Mutations in a nanobody directed at a dATP/dGTP diphosphohydrolase domain

The nanobody covers a largely helical surface where aromatic and aliphatic side chains lie among charged and polar ones. The target is a dATP/dGTP diphosphohydrolase N-terminal domain-containing protein from a marine sediment metagenome, and the sequence may represent one domain of it. All structures and binding outcomes described here come from computation, not measurement.

Target sequence: MSREQILNGISVERNRQDGLWGNDFDDKNTPNDWVAYVNNYLAQGAYDGRSEEYTVEKFRIALVKAATICVAAIEAIDRNGKCADRHYDKKENETILEEN

Starting nanobody sequence: DVQLVESGGGVVQPGGSLRLSCVASGYAVSSLIMGWYRQAPGKEREKVAHIFPNGATSYADSAKGRFTISRDESKNTVYLQMNSLRPEDTAAYYCRAVNIFTDGDYWGQGTLVTVSS

Computed backbone of the complex, before any changes:
Amino acid sequence: MSREQILNGISVERNRQDGLWGNDFDDKNTPNDWVAYVNNYLAQGAYDGRSEEYTVEKFRIALVKAATICVAAIEAIDRNGKCADRHYDKKENETILEEN
Amino acid sequence: DVQLVESGGGVVQPGGSLRLSCVASGYAVSSLIMGWYRQAPGKEREKVAHIFPNGATSYADSAKGRFTISRDESKNTVYLQMNSLRPEDTAAYYCRAVNIFTDGDYWGQGTLVTVSS
């Protein structure tokens, strides 16, 4: 596949993700959440090696999913001007430390 | 696989309250995007509320200030507390779970909420 075809494939997967969880979820993720999600996708590709062809295919899928979640993170940053703040601050108290 | 069983639906008068429960099995609710959706007759299914793995919540405009989503990890259960119910809240309410890592998208069977005078 060409670079353009690969990028189009990531765009298609990004649209599928929007159908599954949407910006609602994306807008609530902290930088650490995004890093954890990327790492999880990459680890799935490393875990499931069976045959060379199936291993390569699964690794490619893991790379596409990791790239796609990176696109979601960038979109959320561009939409909001930042990542979400930590959610720990709202656990112990009221609105003084917390905003909408 | 994740299995979801809703309960707590019923008939209530306008202004009343109900608490819906969704018991999950197969995965911890704190590892999933958990949500409540509803579908009124002749309408598309719509989001009501979400609770995310990190504990953040989100609400549809129609639910803000009246409905509260929460979870109890010890019972692997998600709740929807519905207050100040209106006739337009009449719908089948569905629990949904999404696992972003497996692309799992799971729905409960639904529980009926009827708000009528």

Residues are numbered sequentially along each chain, not by an antibody scheme. Initially, the binder's CDR1 and CDR3 meet target Trp21 and Phe25, CDR2 lies along the stretch from target Asp24 to Asp33, and CDR3 also extends between target Arg16 and Gln44. All mutations are in the binder, and each mutant is built on and compared with the baseline, the best design up to that point.

1. N99D+I100M gives a predicted gain. In CDR3, Met100 rests against target Trp21, Phe25 and Tyr37 and hydrogen-bonds through its backbone to Tyr41, as isoleucine did, while position 99 makes no lasting contact in either form. The pose shifts, and binder Lys47 and His50 lose their polar links to target Asp24. Flexible methionine may fit the aromatic patch better, but neither mutation is isolated. Both enter the baseline.

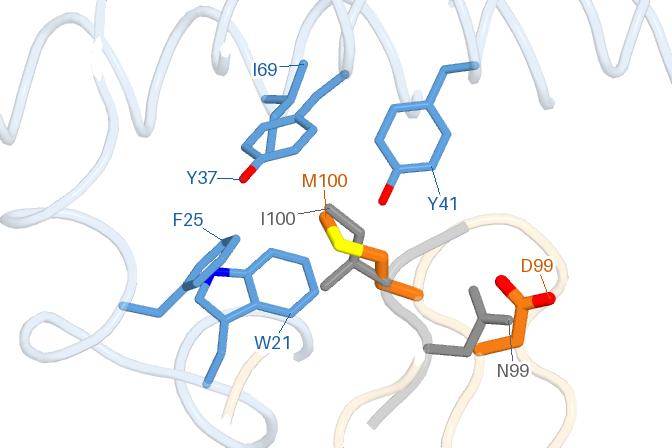
N99D+I100M near target Trp21, Phe25, Tyr37 and Tyr41, with old side chains in gray, new ones in orange and target residues in blue. These views use one predicted model apiece and draw its polar contacts as dashes; the text counts only contacts that most of the models share.

2. With D103Y, predicted affinity increases. The CDR3 aspartate formed salt bridges with target Arg16 and Lys65. In a shifted pose, tyrosine instead hydrogen-bonds to target Glu13 and Gln17 and lies against both, as well as Arg16, Leu20 and Trp21. A broad ring with a polar tip appears to suit this mixed surface better than a small acid does. Tyr103 is carried forward.

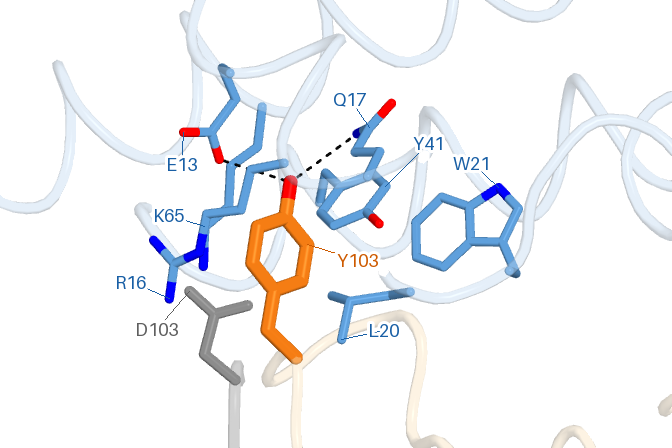
D103Y among target Glu13, Arg16, Gln17, Leu20, Trp21 and Lys65.

3. F101L+D105R produces a large predicted loss. In the baseline CDR3, Phe101 lies against target Tyr37, Asn40 and Tyr41, and Asp105 against target Leu20. The mutant cannot be placed reliably on the target, so the loss of the ring and the charge reversal both remain possible causes.

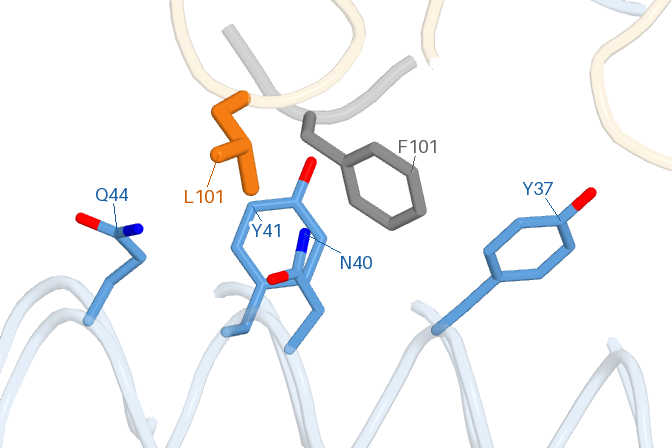
F101L beside target Tyr37, Asn40, Tyr41 and Gln44.

4. N54H+T57A is expected to reduce affinity greatly. Asn54 in CDR2 hydrogen-bonds to target Asp33 and the backbone of Lys28. Histidine gives these up for a hydrogen bond to target Asn29 and contact with Lys28 and His87. Ala57 bonds through its backbone to target Lys28, which threonine only grazed. The compact amide probably fits its partners better than a ring can, although both mutations may contribute.

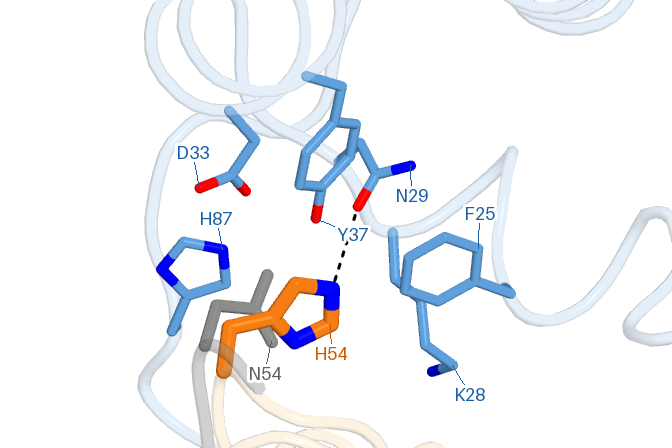
N54H near target Lys28, Asn29, Asp33 and His87.

5. N54E+S58R is predicted to be very harmful. It replaces the same CDR2 asparagine, together with the serine that touches target Asp24. No dependable pose emerges, but glutamate could be repelled by target Asp33, and arginine could be too bulky or too close to target Lys28.

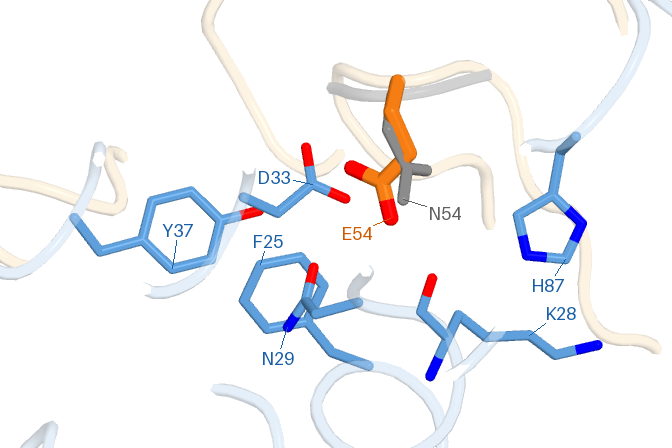
N54E, laid onto the baseline pose, near target Lys28, Asn29 and Asp33.

6. A56S+T57L is predicted to be harmless, with no real gain. Ser56 keeps alanine's contact with target Lys28, Leu57 adds a backbone hydrogen bond to that lysine, and binder Pro53 settles against target Phe25. This part of CDR2 seems tolerant, and the bond from position 57 evidently does not guarantee an improvement. The baseline is unchanged.

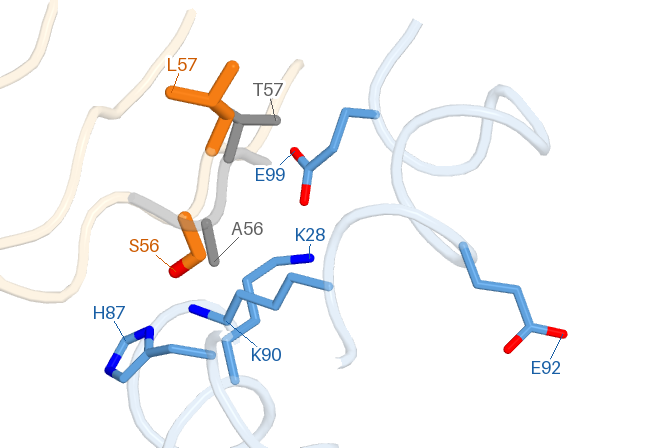
A56S+T57L near target Lys28, His87 and Lys90.

7. Under Y103E, predicted affinity decreases sharply. The pose shifts and glutamate restores the salt bridges to target Arg16 and Lys65, but it brings negative charge close to target Glu13 and forfeits the tyrosine's hydrogen bonds and broad contact. The ion pairs apparently cannot compensate.

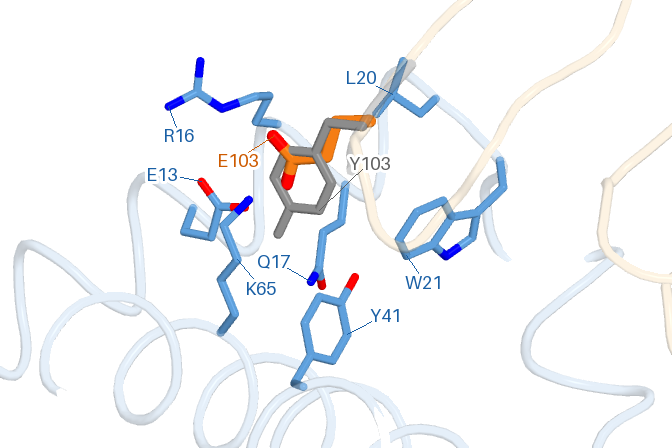
Y103E among target Glu13, Arg16, Gln17, Trp21 and Lys65.

8. R96Y+F101Y is expected to hurt considerably. Baseline Arg96 in CDR3 only brushes target Gly19 and Leu20, whereas Phe101 is well engaged with target Tyr37, Asn40 and Tyr41. Either the new ring at 96 or the added hydroxyl at 101 might be hard to accommodate, but the modelled complex is too uncertain to say.

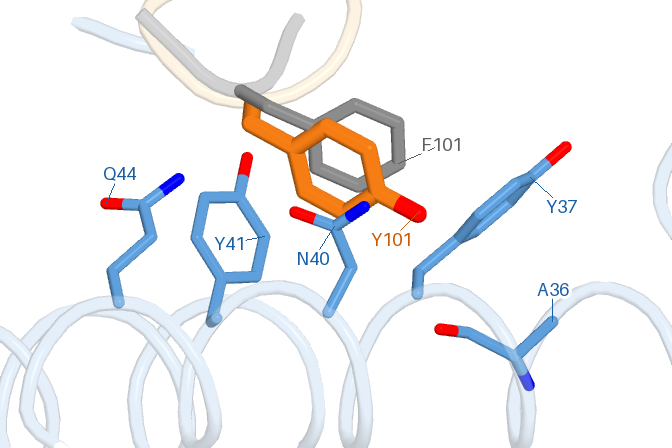
F101Y, laid onto the baseline pose, beside target Ala36, Tyr37, Asn40 and Tyr41.

9. M100I+Y103E brings a large predicted loss. Ile100 keeps methionine's partners. Glu103 pairs with target Arg16 and Lys65, touches Leu20 and hydrogen-bonds to Tyr41, but again sits near Glu13, while binder Phe101 loses contact with target Tyr41. Since Y103E alone is predicted to be very harmful, it could account for the result.

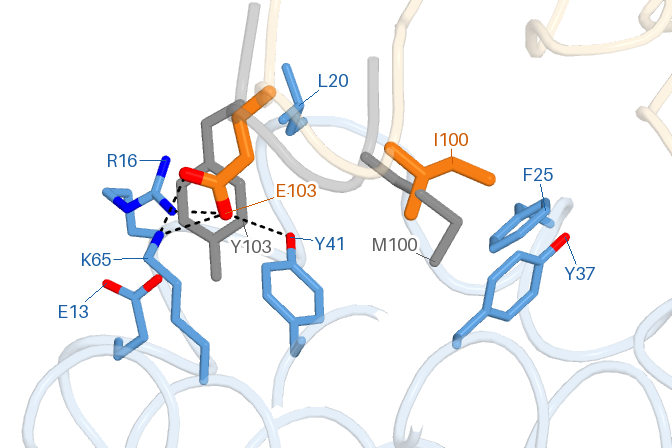
M100I+Y103E near target Glu13, Arg16, Phe25, Tyr41 and Lys65.

10. For F52I+D105T, predicted affinity falls steeply. Phe52 in CDR2 normally spans target Asp24, Phe25 and Lys28, and binder Asp105 adjoins target Leu20. Isoleucine may not cover the same area as the flat ring, but without a credible pose the two mutations cannot be disentangled.

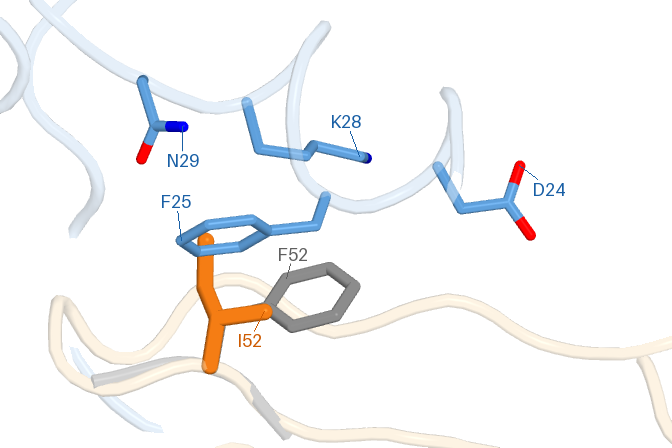
F52I, laid onto the baseline pose, near target Asp24, Phe25 and Lys28.

11. I33W+Y103V is predicted to be strongly harmful. Ile33 in CDR1 fits against target Trp21 and Phe25, where tryptophan may be too large, and valine lacks the reach and hydroxyl of binder Tyr103. Both explanations are tentative, as the mutant finds no convincing binding position.

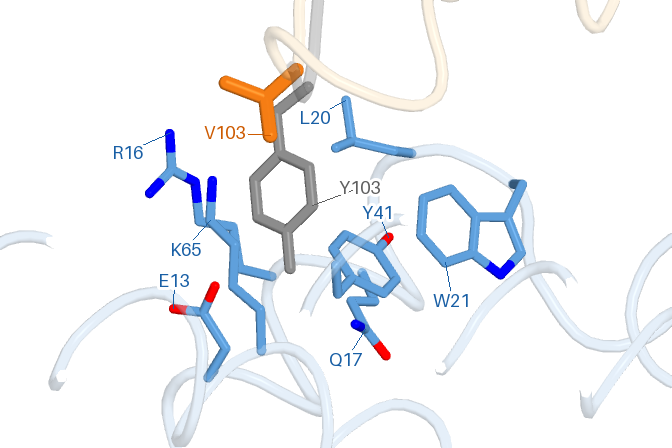
Y103V, laid onto the baseline pose, among target Glu13, Arg16, Gln17, Leu20 and Trp21.

12. F101K is expected to reduce affinity. Lysine keeps this position's backbone hydrogen bond to target Gln44 and leans against that residue, but loses the ring's contacts with Tyr37, Asn40 and Tyr41. This single mutation suggests that the side chain's fit against the target tyrosines matters in its own right.

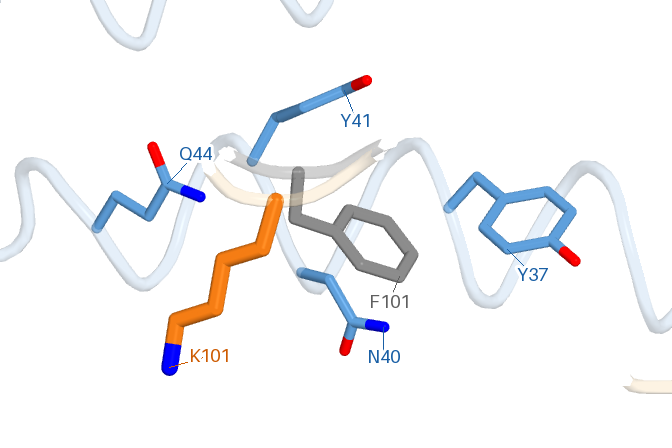
F101K beside target Tyr37, Asn40, Tyr41 and Gln44.

13. With M100I+Y103G, the predicted loss is large. Ile100 again meets the same target aromatics as methionine, but Gly103 retains only a glancing contact with target Leu20, and binder Phe101 loses its backbone bond to target Gln44. Removal of the tyrosine is the likelier cause, and since glycine is uncharged, repulsion is probably not the only way to do harm here.

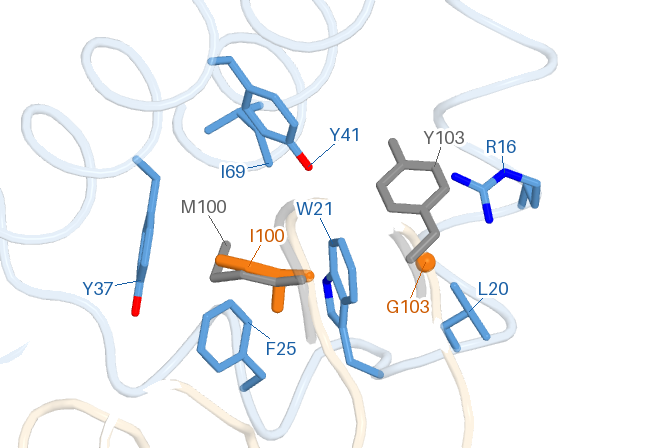
M100I+Y103G near target Arg16, Leu20, Trp21, Phe25 and Tyr37.

14. F52I+F101Y is expected to hurt badly. It alters both the CDR2 ring on target Phe25 and the CDR3 ring on target Tyr37 and Tyr41, and yields no trustworthy pose. Each mutation has already appeared in a pair with a large predicted loss, but neither is tested alone.

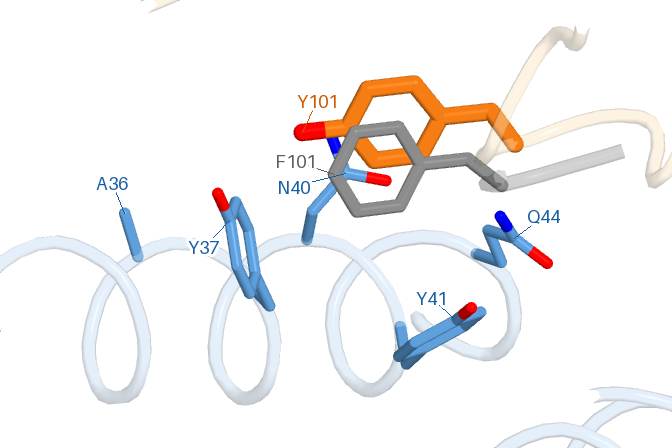
F101Y, laid onto the baseline pose, next to target Tyr37, Asn40, Tyr41 and Gln44.

15. P53R decreases predicted affinity. The CDR2 proline skims target Phe25, and arginine merely skims target Tyr37 instead. Such faint contacts do not explain the result, though proline may help shape the loop between binder Phe52 and Asn54.

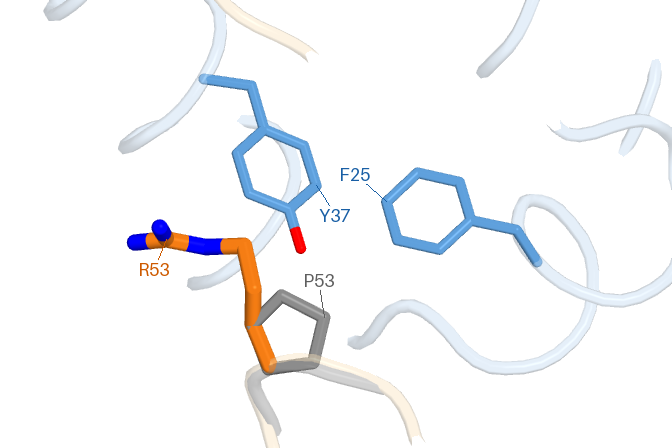
P53R near target Phe25 and Tyr37.

16. S31K+S58V is expected to enhance affinity. Position 31 in CDR1 has no stable contact as either serine or lysine. In CDR2, Val58 keeps serine's contact with target Asp24 and adds one with Lys28, plausibly against the lysine's hydrocarbon stem. Valine offers the more visible explanation, although an indirect effect of Lys31 cannot be excluded. Both join the baseline.

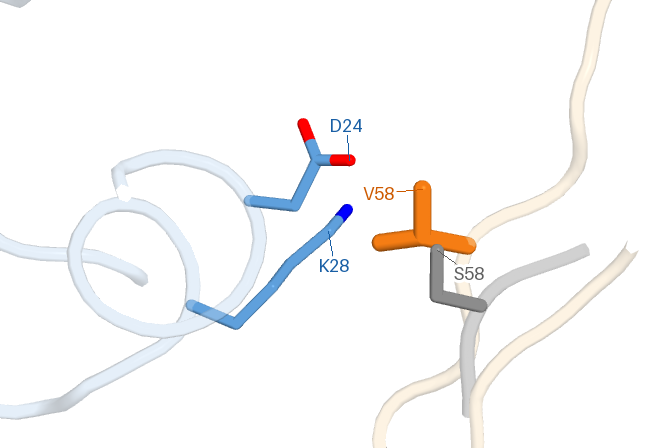
S58V beside target Asp24 and Lys28.

17. I33W+N54D leads to a large predicted loss. Tryptophan may again crowd target Trp21 and Phe25. Aspartate matches the size of binder Asn54, but cannot donate its hydrogen bonds and would face the like charge of target Asp33. The pose is too poorly defined to confirm either idea.

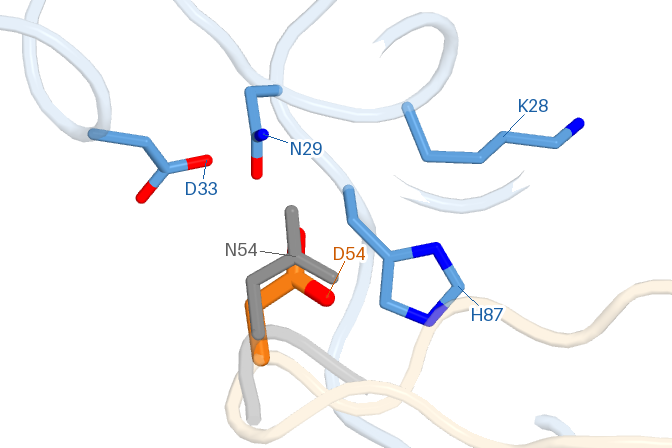
N54D, laid onto the baseline pose, near target Lys28, Asn29 and Asp33.

18. V58I+Y103T is expected to reduce affinity substantially. Ile58 still touches target Asp24 but no longer Lys28. Thr103 reaches target Arg16 and Leu20, yet loses the hydrogen bonds to Glu13 and Gln17 and the contact with Trp21. A hydroxyl on a short side chain seems no substitute for tyrosine, though V58I may share responsibility.

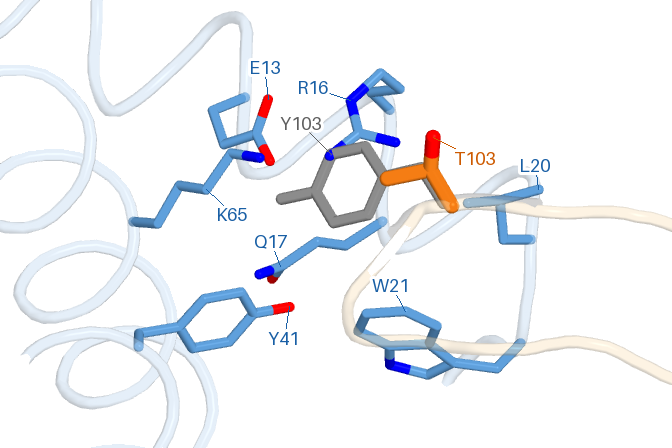
Y103T among target Glu13, Arg16, Gln17, Leu20 and Trp21.

The best design overall is mutant 16, which carries S31K+S58V+N99D+I100M+D103Y. It has a confidently modelled interface and a large predicted gain over the starting nanobody.

Final nanobody sequence: DVQLVESGGGVVQPGGSLRLSCVASGYAVSKLIMGWYRQAPGKEREKVAHIFPNGATVYADSAKGRFTISRDESKNTVYLQMNSLRPEDTAAYYCRAVDMFTYGDYWGQGTLVTVSS

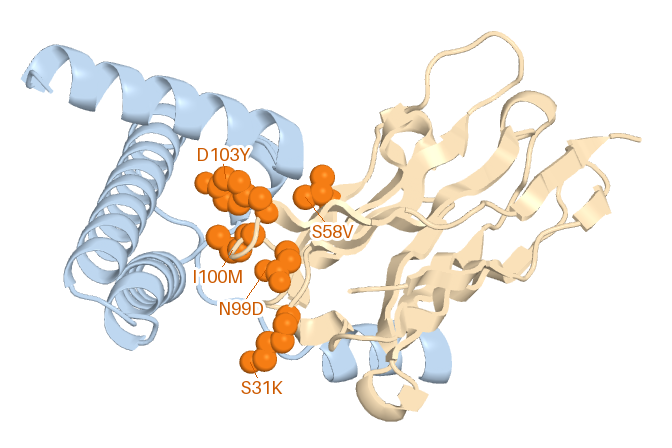
The final complex, with the target in pale blue, the binder in pale orange and side chains that differ from the start as orange spheres.

The predictions favor a binder that covers the target's exposed aromatic and aliphatic side chains and hydrogen-bonds around their edges. The clearest preference is for tyrosine at binder position 103, where it lies across target Arg16, Leu20 and Trp21 and bonds to Glu13 and Gln17. Acids fare worse there despite their salt bridges, as does every mutant with a small residue at that position. Binder position 101 favors phenylalanine against target Tyr37 and Tyr41, while hydrophobic Met100 and Ile33 cover target Trp21 and Phe25.

In CDR2, the favored arrangement has Phe52 on target Phe25, proline at 53, the neutral amide of Asn54 bonded to target Asp33 and the Lys28 backbone, and a compact valine at 58 against target Asp24 and Lys28. Positions 56 and 57 allow some variation. The predictions argue against lysine at 101 and arginine at 53. Less certainly, because the evidence comes from paired mutations, they also argue against tryptophan at 33, isoleucine at 52, an acid or histidine at 54, and leucine or tyrosine at 101.